The binder covers a patch of strands and a neighbouring helix and loop, where nonpolar side chains lie among charged and polar ones. This surface belongs to a DUF2442 domain-containing protein from Bacillota.

The target sequence, possibly one domain of that protein: MTGDIVRAQPLEDTILEIEYENGEVRVVNITPFLKGSLFEPLKNDSFFRKVFVNEETGTITWPNGADLCPDVLYMHSVPVSYTQKTGRVHRSSSKTGRVQP

The starting design, a helical minibinder of 74 residues: MSKRVRAAIIILRLLEEYGGRYEKFSREDYRRRVRRELGEEASERDLREYLRDLDEFKALHRRAEEEYEAAAAQ

Predicted starting complex, target first:
């Protein structure tokens, strides 16, 4: 069981860089999951790049409602690094994009 | 783009070619793909670093599979 995804960054093609709440950064190609009408729009690069994190579920989501499970993404991903987190002190608001000291 | 992110992308593409299984491609398969992706300007030092990253990525992947299976067996 993985934790939540807290950041997603489109890279090249249909590849995403994703960060999990524990600080793991991974890359995954979502091409294998682009099946069915809900996922067909993701074959368009500009739409693919509109990916965002759904804070309620901890999943990645697209504006048309398509989403992907963090566990499935993790199992198909390649690790990049550990961004070591010494506890989760004062990190609760990073998902909102709010900039406060 | 960092070398580690590039290395991860190359590994990802090889995994796709080999059905998602690390054991299906060799270190030499990976080395050849890295050189092709980076071009003729890839140094031997760069290639050695990419090979070290592959070893780390395999170990991390194996550990993650073990943890996932252990949790599912609970």
């Amino acid at each position: 069981m993985t934790g939540d995804i807290v950041r997603a960054q489109p890279l090249e093609d249909t590849i995403l860089e994703i960060e999990y709440e524990n600080g793991e950064v991974r890359v995954v190609n979502i091409t294998p999951f682009l099946k069915g009408s809900l996922f067909e729009p993701l074959k368009n690069d500009s739409f693919f790049r509109k990916v965002f994190v759904n804070e309620e579920t901890g999943t990645i989501t697209w504006p048309n409602g398509a989403d992907l499970c963090p566990d499935v993404l993790y199992m198909h991903s390649v690790p990049v690094s550990y961004t070591q987190k010494t506890g989760r002190v004062h990190r609760s608001s990073s998902k909102t994009g709010r900039v406060q000291p | 783009m960092s070398k580690r992110v590039r290395a991860a992308i190359i590994i990802l593409r090889l995994l796709e070619e080999y059905g998602g299984r690390y054991e299906k491609f060799s270190r030499e398969d990976y080395r050849r793909r890295v050189r092709r992706e980076l071009g003729e300007e890839a140094s031997e030092r760069d290639l050695r670093e990419y090979l070290r990253d592959l070893d780390e990525f395999k170990a991390l992947h194996r550990r993650a599979e073990e943890e996932y299976e252990a949790a599912a067996a609970q």

All structures and outcomes here come from computer predictions of the interface, not from measurements. Each variant is built on and compared with the baseline, the best design so far.

What does R13K do in the binder's first helix? It is predicted to be harmless but no help, so the baseline stays. Arginine forms salt bridges with target E12 and D13. Lysine keeps only the one to E12, suggesting that the other is dispensable.

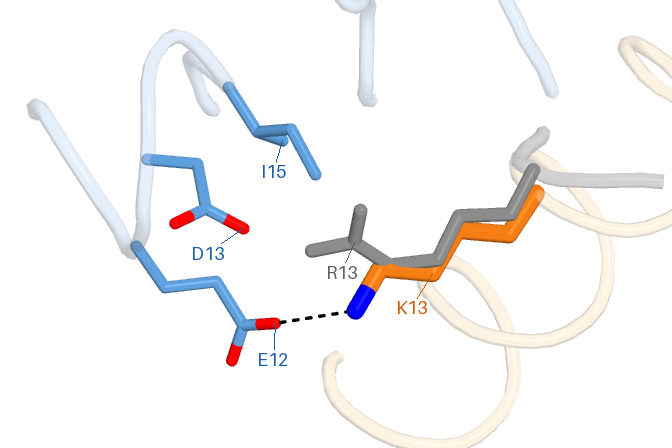
R13K beside target E12, D13 and I15, with the old side chain gray, the new one orange and target residues blue. These views use one predicted model apiece and draw its polar contacts as dashes; the discussion ignores those that don't recur across predictions.

How does L60K+H61R+E65S fare in the third helix? Predicted affinity rises sharply, and this variant becomes the baseline. Binder position 60 gives up packing against target P79 and Y82, R61 only grazes target S77, and S65 has no lasting partner. In the first helix, R4 leaves target V80, A8 moves from target V78 to V80, and I9 gains target V27. These exchanges neither explain so large a gain nor single out a substitution.

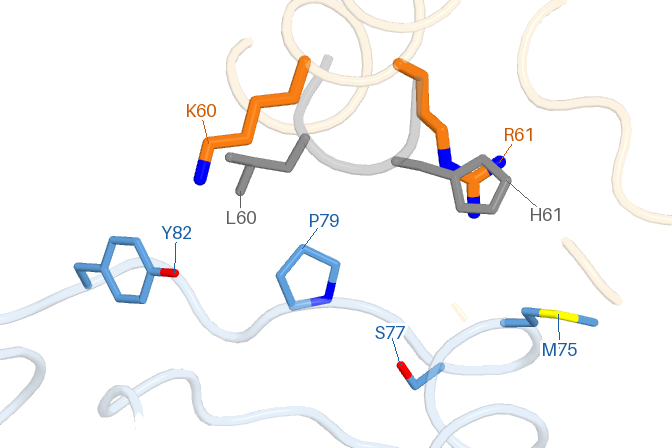
L60K+H61R with target M75, S77, P79 and Y82.

What follows from I9K+R13D+R32E? The variant scores far below the baseline, and the binder shifts. K9 pairs with target D13 but loses isoleucine's contact with target V27. Aspartate at binder position 13 forfeits the salt bridges to target E12 and D13, which may now repel it. Position 32, in the second helix, has no stable contact either way.

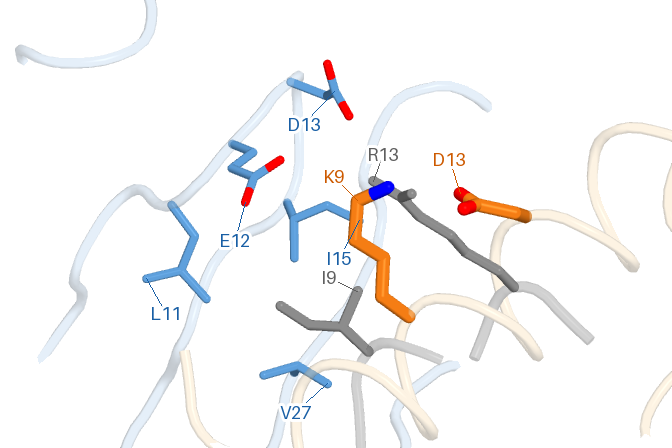
I9K+R13D with target L11, E12, D13, I15 and V27.

What about I9M+L12Y+E56S? It is predicted to be very harmful, and the binder can no longer be placed reliably. In the baseline, I9 and L12 rest against target I15 and V27, L12 also reaches V28, N29 and V78, and binder E56 hydrogen-bonds to target S81. Disturbing any of these could be responsible.

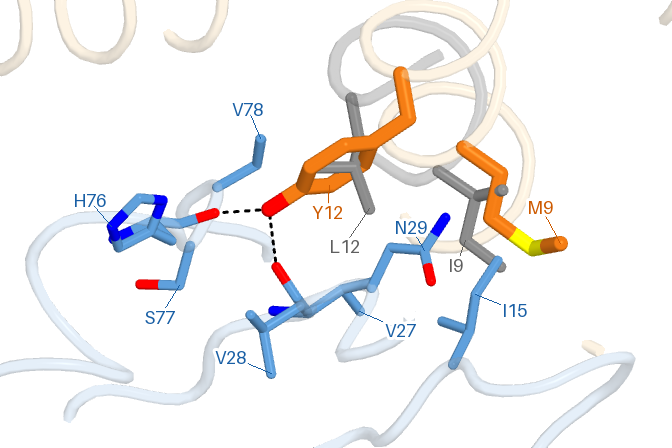
I9M+L12Y with target I15, V27, V28, N29 and V78.

Does restoring histidine with R61H matter? Predicted affinity falls. Arginine only brushes target S77, histidine holds no contact, and binder E56 and F57 even gain packing against target Y82. The contacts leave the loss unexplained, but this lone reversal suggests that R61 contributes to the earlier gain.

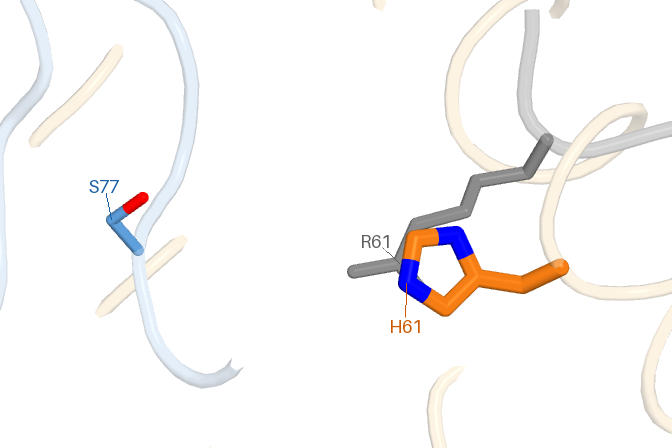
R61H with target S77.

How does the first helix take R4Y+L12F+R13P? The variant scores far below the baseline, with no trustworthy placement. It replaces R4, which skims the target loop around V80, the closely packed L12, and the salt-bridging R13. Proline is a plausible culprit because it disrupts helical hydrogen bonding, but its effect is not isolated.

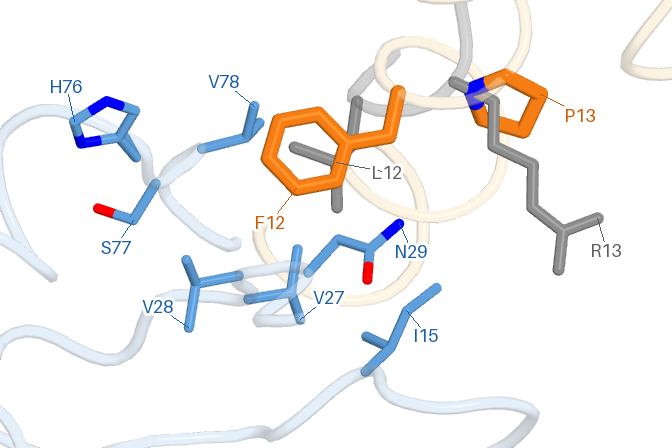
L12F+R13P laid onto the earlier design's pose, with target I15, V27, V28, N29 and V78.

And L12F+E16K? This pair is predicted to boost binding and is carried forward. F12 keeps leucine's contacts with target V27, V28, N29 and V78, though not I15, while K16 drops glutamate's hydrogen bond to target N29. The binder shifts: A8 meets target V27, and R4 lies against target V80 and hydrogen-bonds to the backbone of target P79.

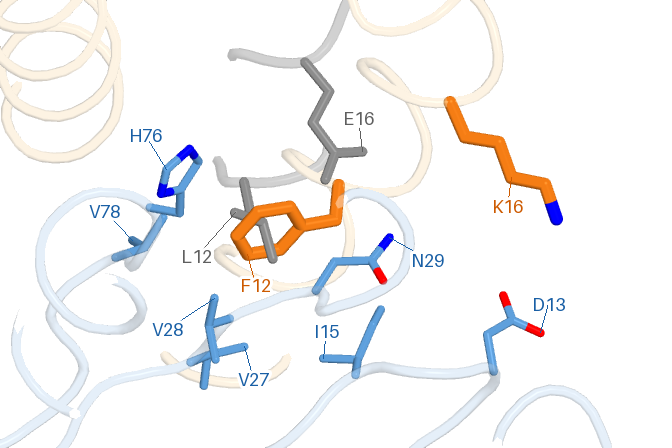
L12F+E16K with target D13, V27, V28, N29 and V78.

What happens when F12L reverses just one of those substitutions? Predicted affinity falls steeply. Leucine regains target I15 but misses N29, and the hydrogen bonds from binder R4 to target P79 and binder R61 to target H76 disappear. The broader aromatic ring seems to seat the binder in a way that supports distant contacts too.

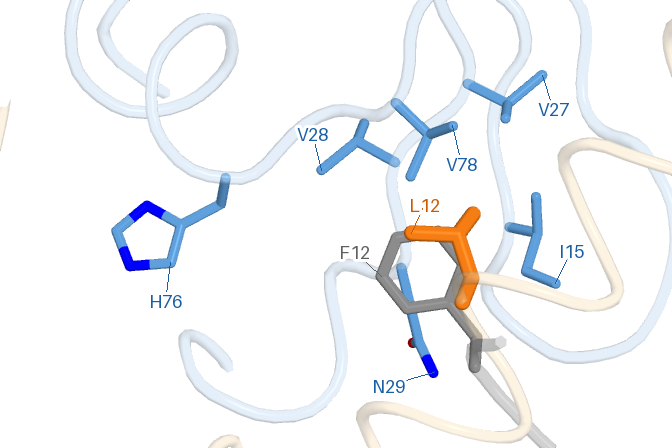
F12L with target I15, V27, V28, N29, H76 and V78.

What does K16M do one helical turn away? It is predicted to diminish binding greatly. Lysine has no persistent partner, and methionine only just reaches target N29. Elsewhere, binder R4 loses its hydrogen bond to target P79, and binder F57 leaves target H76. Local contacts explain little, although a positive charge may suit the nearby acidic target D13.

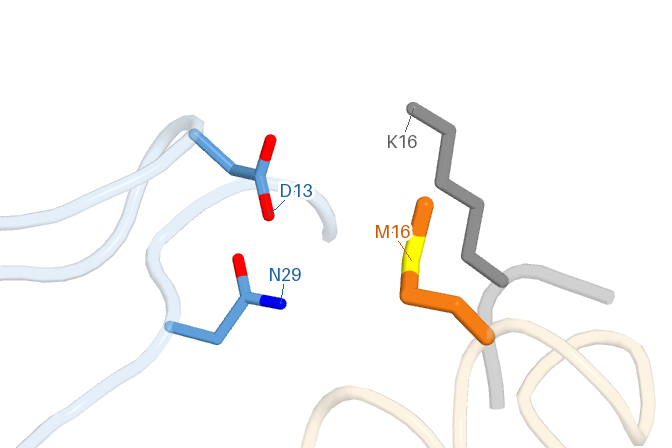
K16M with target D13 and N29.

How does M1I+R4M fare at the binder's N-terminus? It scores far below the baseline. Position 1 loses a faint touch on target L11. M4 still lies against target V80 but cannot donate arginine's hydrogen bond to the P79 backbone. That loss may matter, though either substitution could carry the cost.

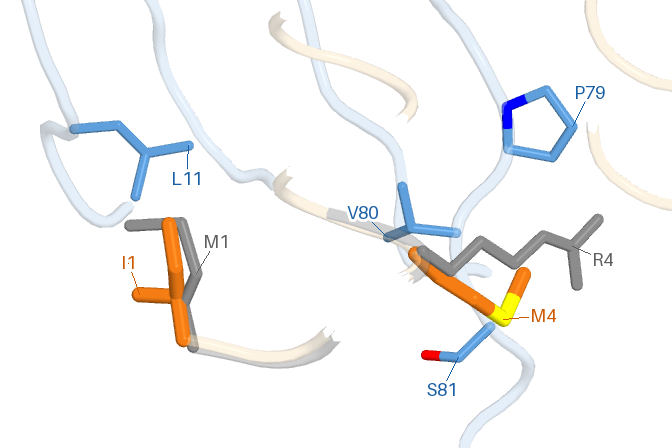
M1I+R4M with target L11, P79, V80 and S81.

What if F12T puts a small, polar side chain in place of the ring? This is predicted to be very harmful. Threonine retains target N29 but loses V27, V28 and V78, and the binder moves. Together with the leucine result, this suggests that these valines favor a large nonpolar partner.

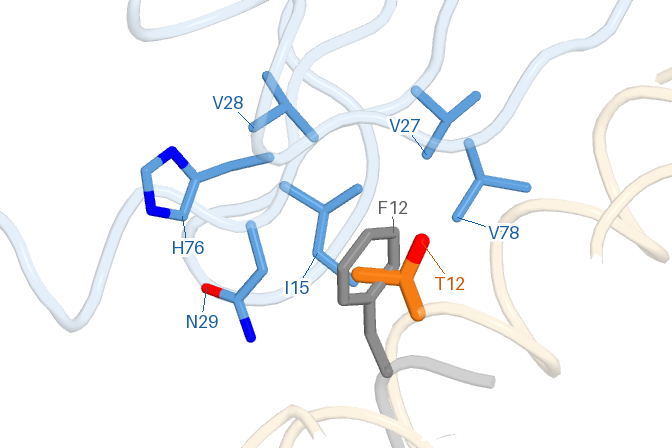
F12T with target V27, V28, N29 and V78.

What comes of R4E+R13E+K60R? Predicted affinity falls sharply, and no dependable arrangement emerges. In the baseline, R4 bonds to target P79 and R13 pairs with target E12, roles that glutamate cannot fill. K60 by now touches target M75 and bonds to the S77 backbone, close to the positive target R26, and arginine would preserve that meeting of like charges. The individual effects cannot be separated.

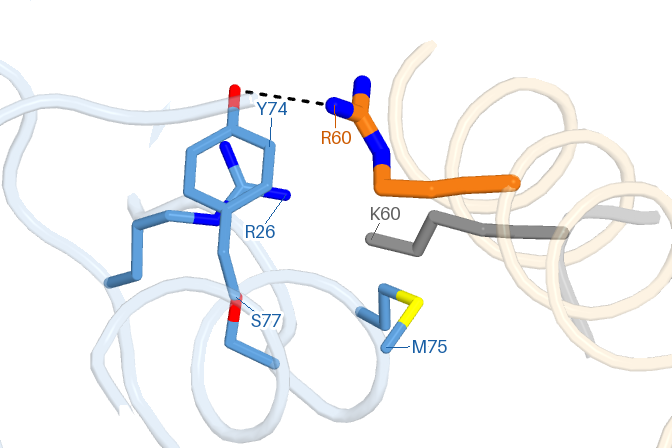
K60R with target R26, Y74, M75 and S77.

Where does R4M+R61T land? It scores below the baseline. M4 again keeps target V80 without the bond to P79. The short T61 loses arginine's hydrogen bond and packing with target H76 and merely grazes M75. A new salt bridge from binder K16 to target D13 apparently does not compensate.

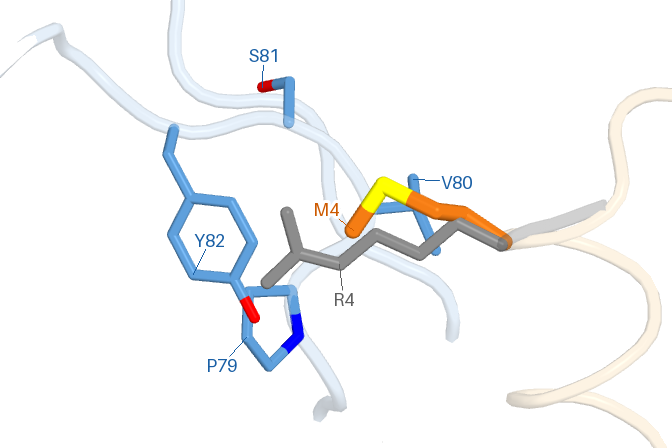
R4M with target P79, V80, S81 and Y82.

What is the effect of K60N in the third helix? It is predicted to be helpful and joins the baseline. Asparagine stays against target M75 while removing a positive charge near target R26, and binder E56 now forms a salt bridge with R26 and touches target P79. Better charge pairing plausibly outweighs the lost hydrogen bonds from binder K60 to target S77 and binder R61 to target H76.

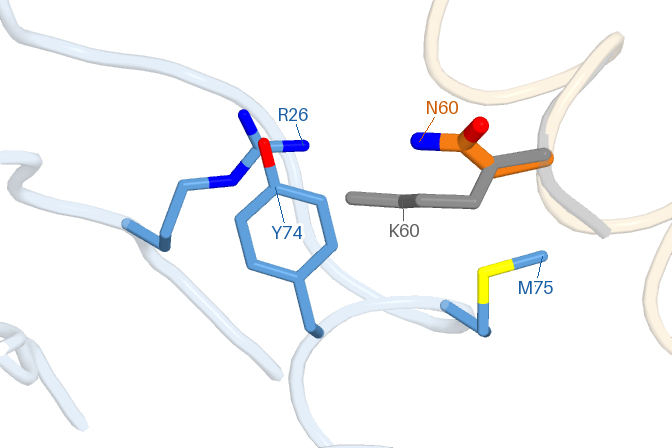
K60N with target R26, Y74 and M75, the old binder laid onto the new pose.

What does R4Y do on its own? Predicted affinity is about unchanged, and R4 stays. In this baseline arginine simply rests against target V80, with no bond to P79, and tyrosine offers the same contact.

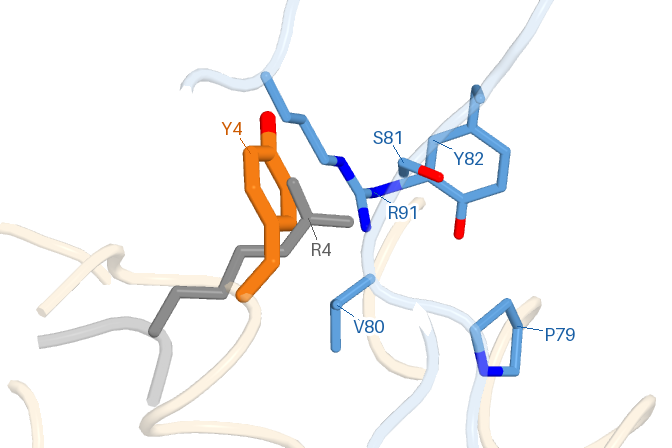
R4Y with target P79, V80, S81, Y82 and R91.

How does V5A+I9F+F12W fare? It is predicted to diminish binding severely, leaving the binder's position uncertain. In the baseline, V5 touches target V27 and V80, I9 touches target E12, and F12 covers target V27, V28, N29 and V78. Shrinking one side chain while enlarging two may spoil the fit of this helical face.

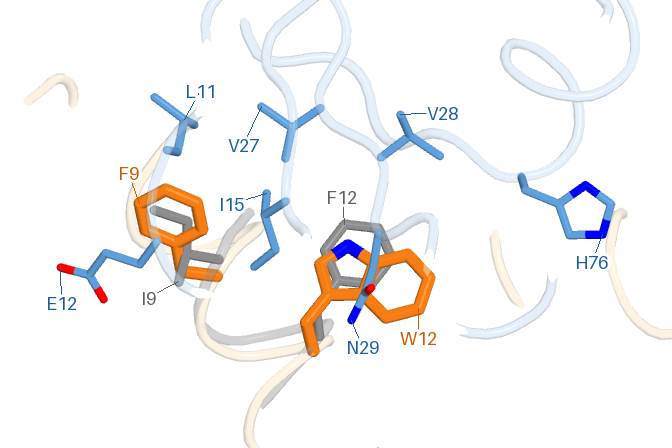
I9F+F12W with target E12, I15, V27, V28 and N29.

The best design overall carries L12F+E16K+L60N+H61R+E65S. It scores far above the start, and its interface is predicted with confidence.

Its sequence: MSKRVRAAIIIFRLLKEYGGRYEKFSREDYRRRVRRELGEEASERDLREYLRDLDEFKANRRRASEEYEAAAAQ

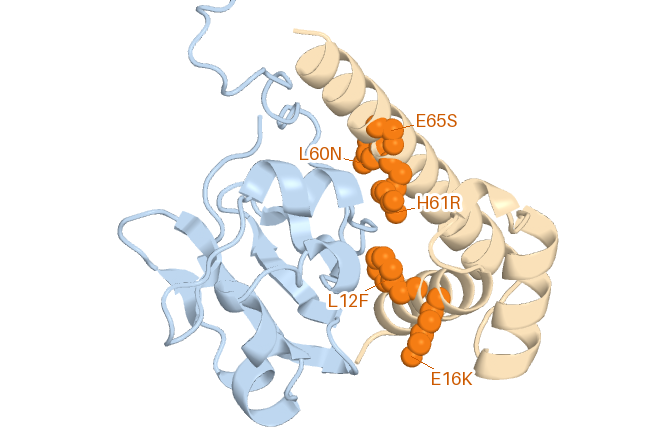
The whole final complex, with the target pale blue, the binder pale orange and side chains that differ from the start as orange spheres.

The predictions favor a first helix that lays a nonpolar face over target V27, V28, V78 and V80. Phenylalanine at binder position 12 anchors it, supported by V5, A8 and I11. At the edges, they favor lysine over methionine at position 16 and a positive side chain at 13 to meet target E12, while position 4 accepts arginine or tyrosine against target V80.

On the third helix, they favor neutral asparagine over lysine at position 60 beside target M75, and arginine at 61 against target H76. Binder E56 pairs with target R26, and binder F57 covers target H76 and V78. The clearest things to avoid are a smaller side chain at 12 and a positive charge close to target R26. Acidic residues or proline at 13, and tyrosine or tryptophan at 12, also look unfavorable, though they appear only alongside other substitutions.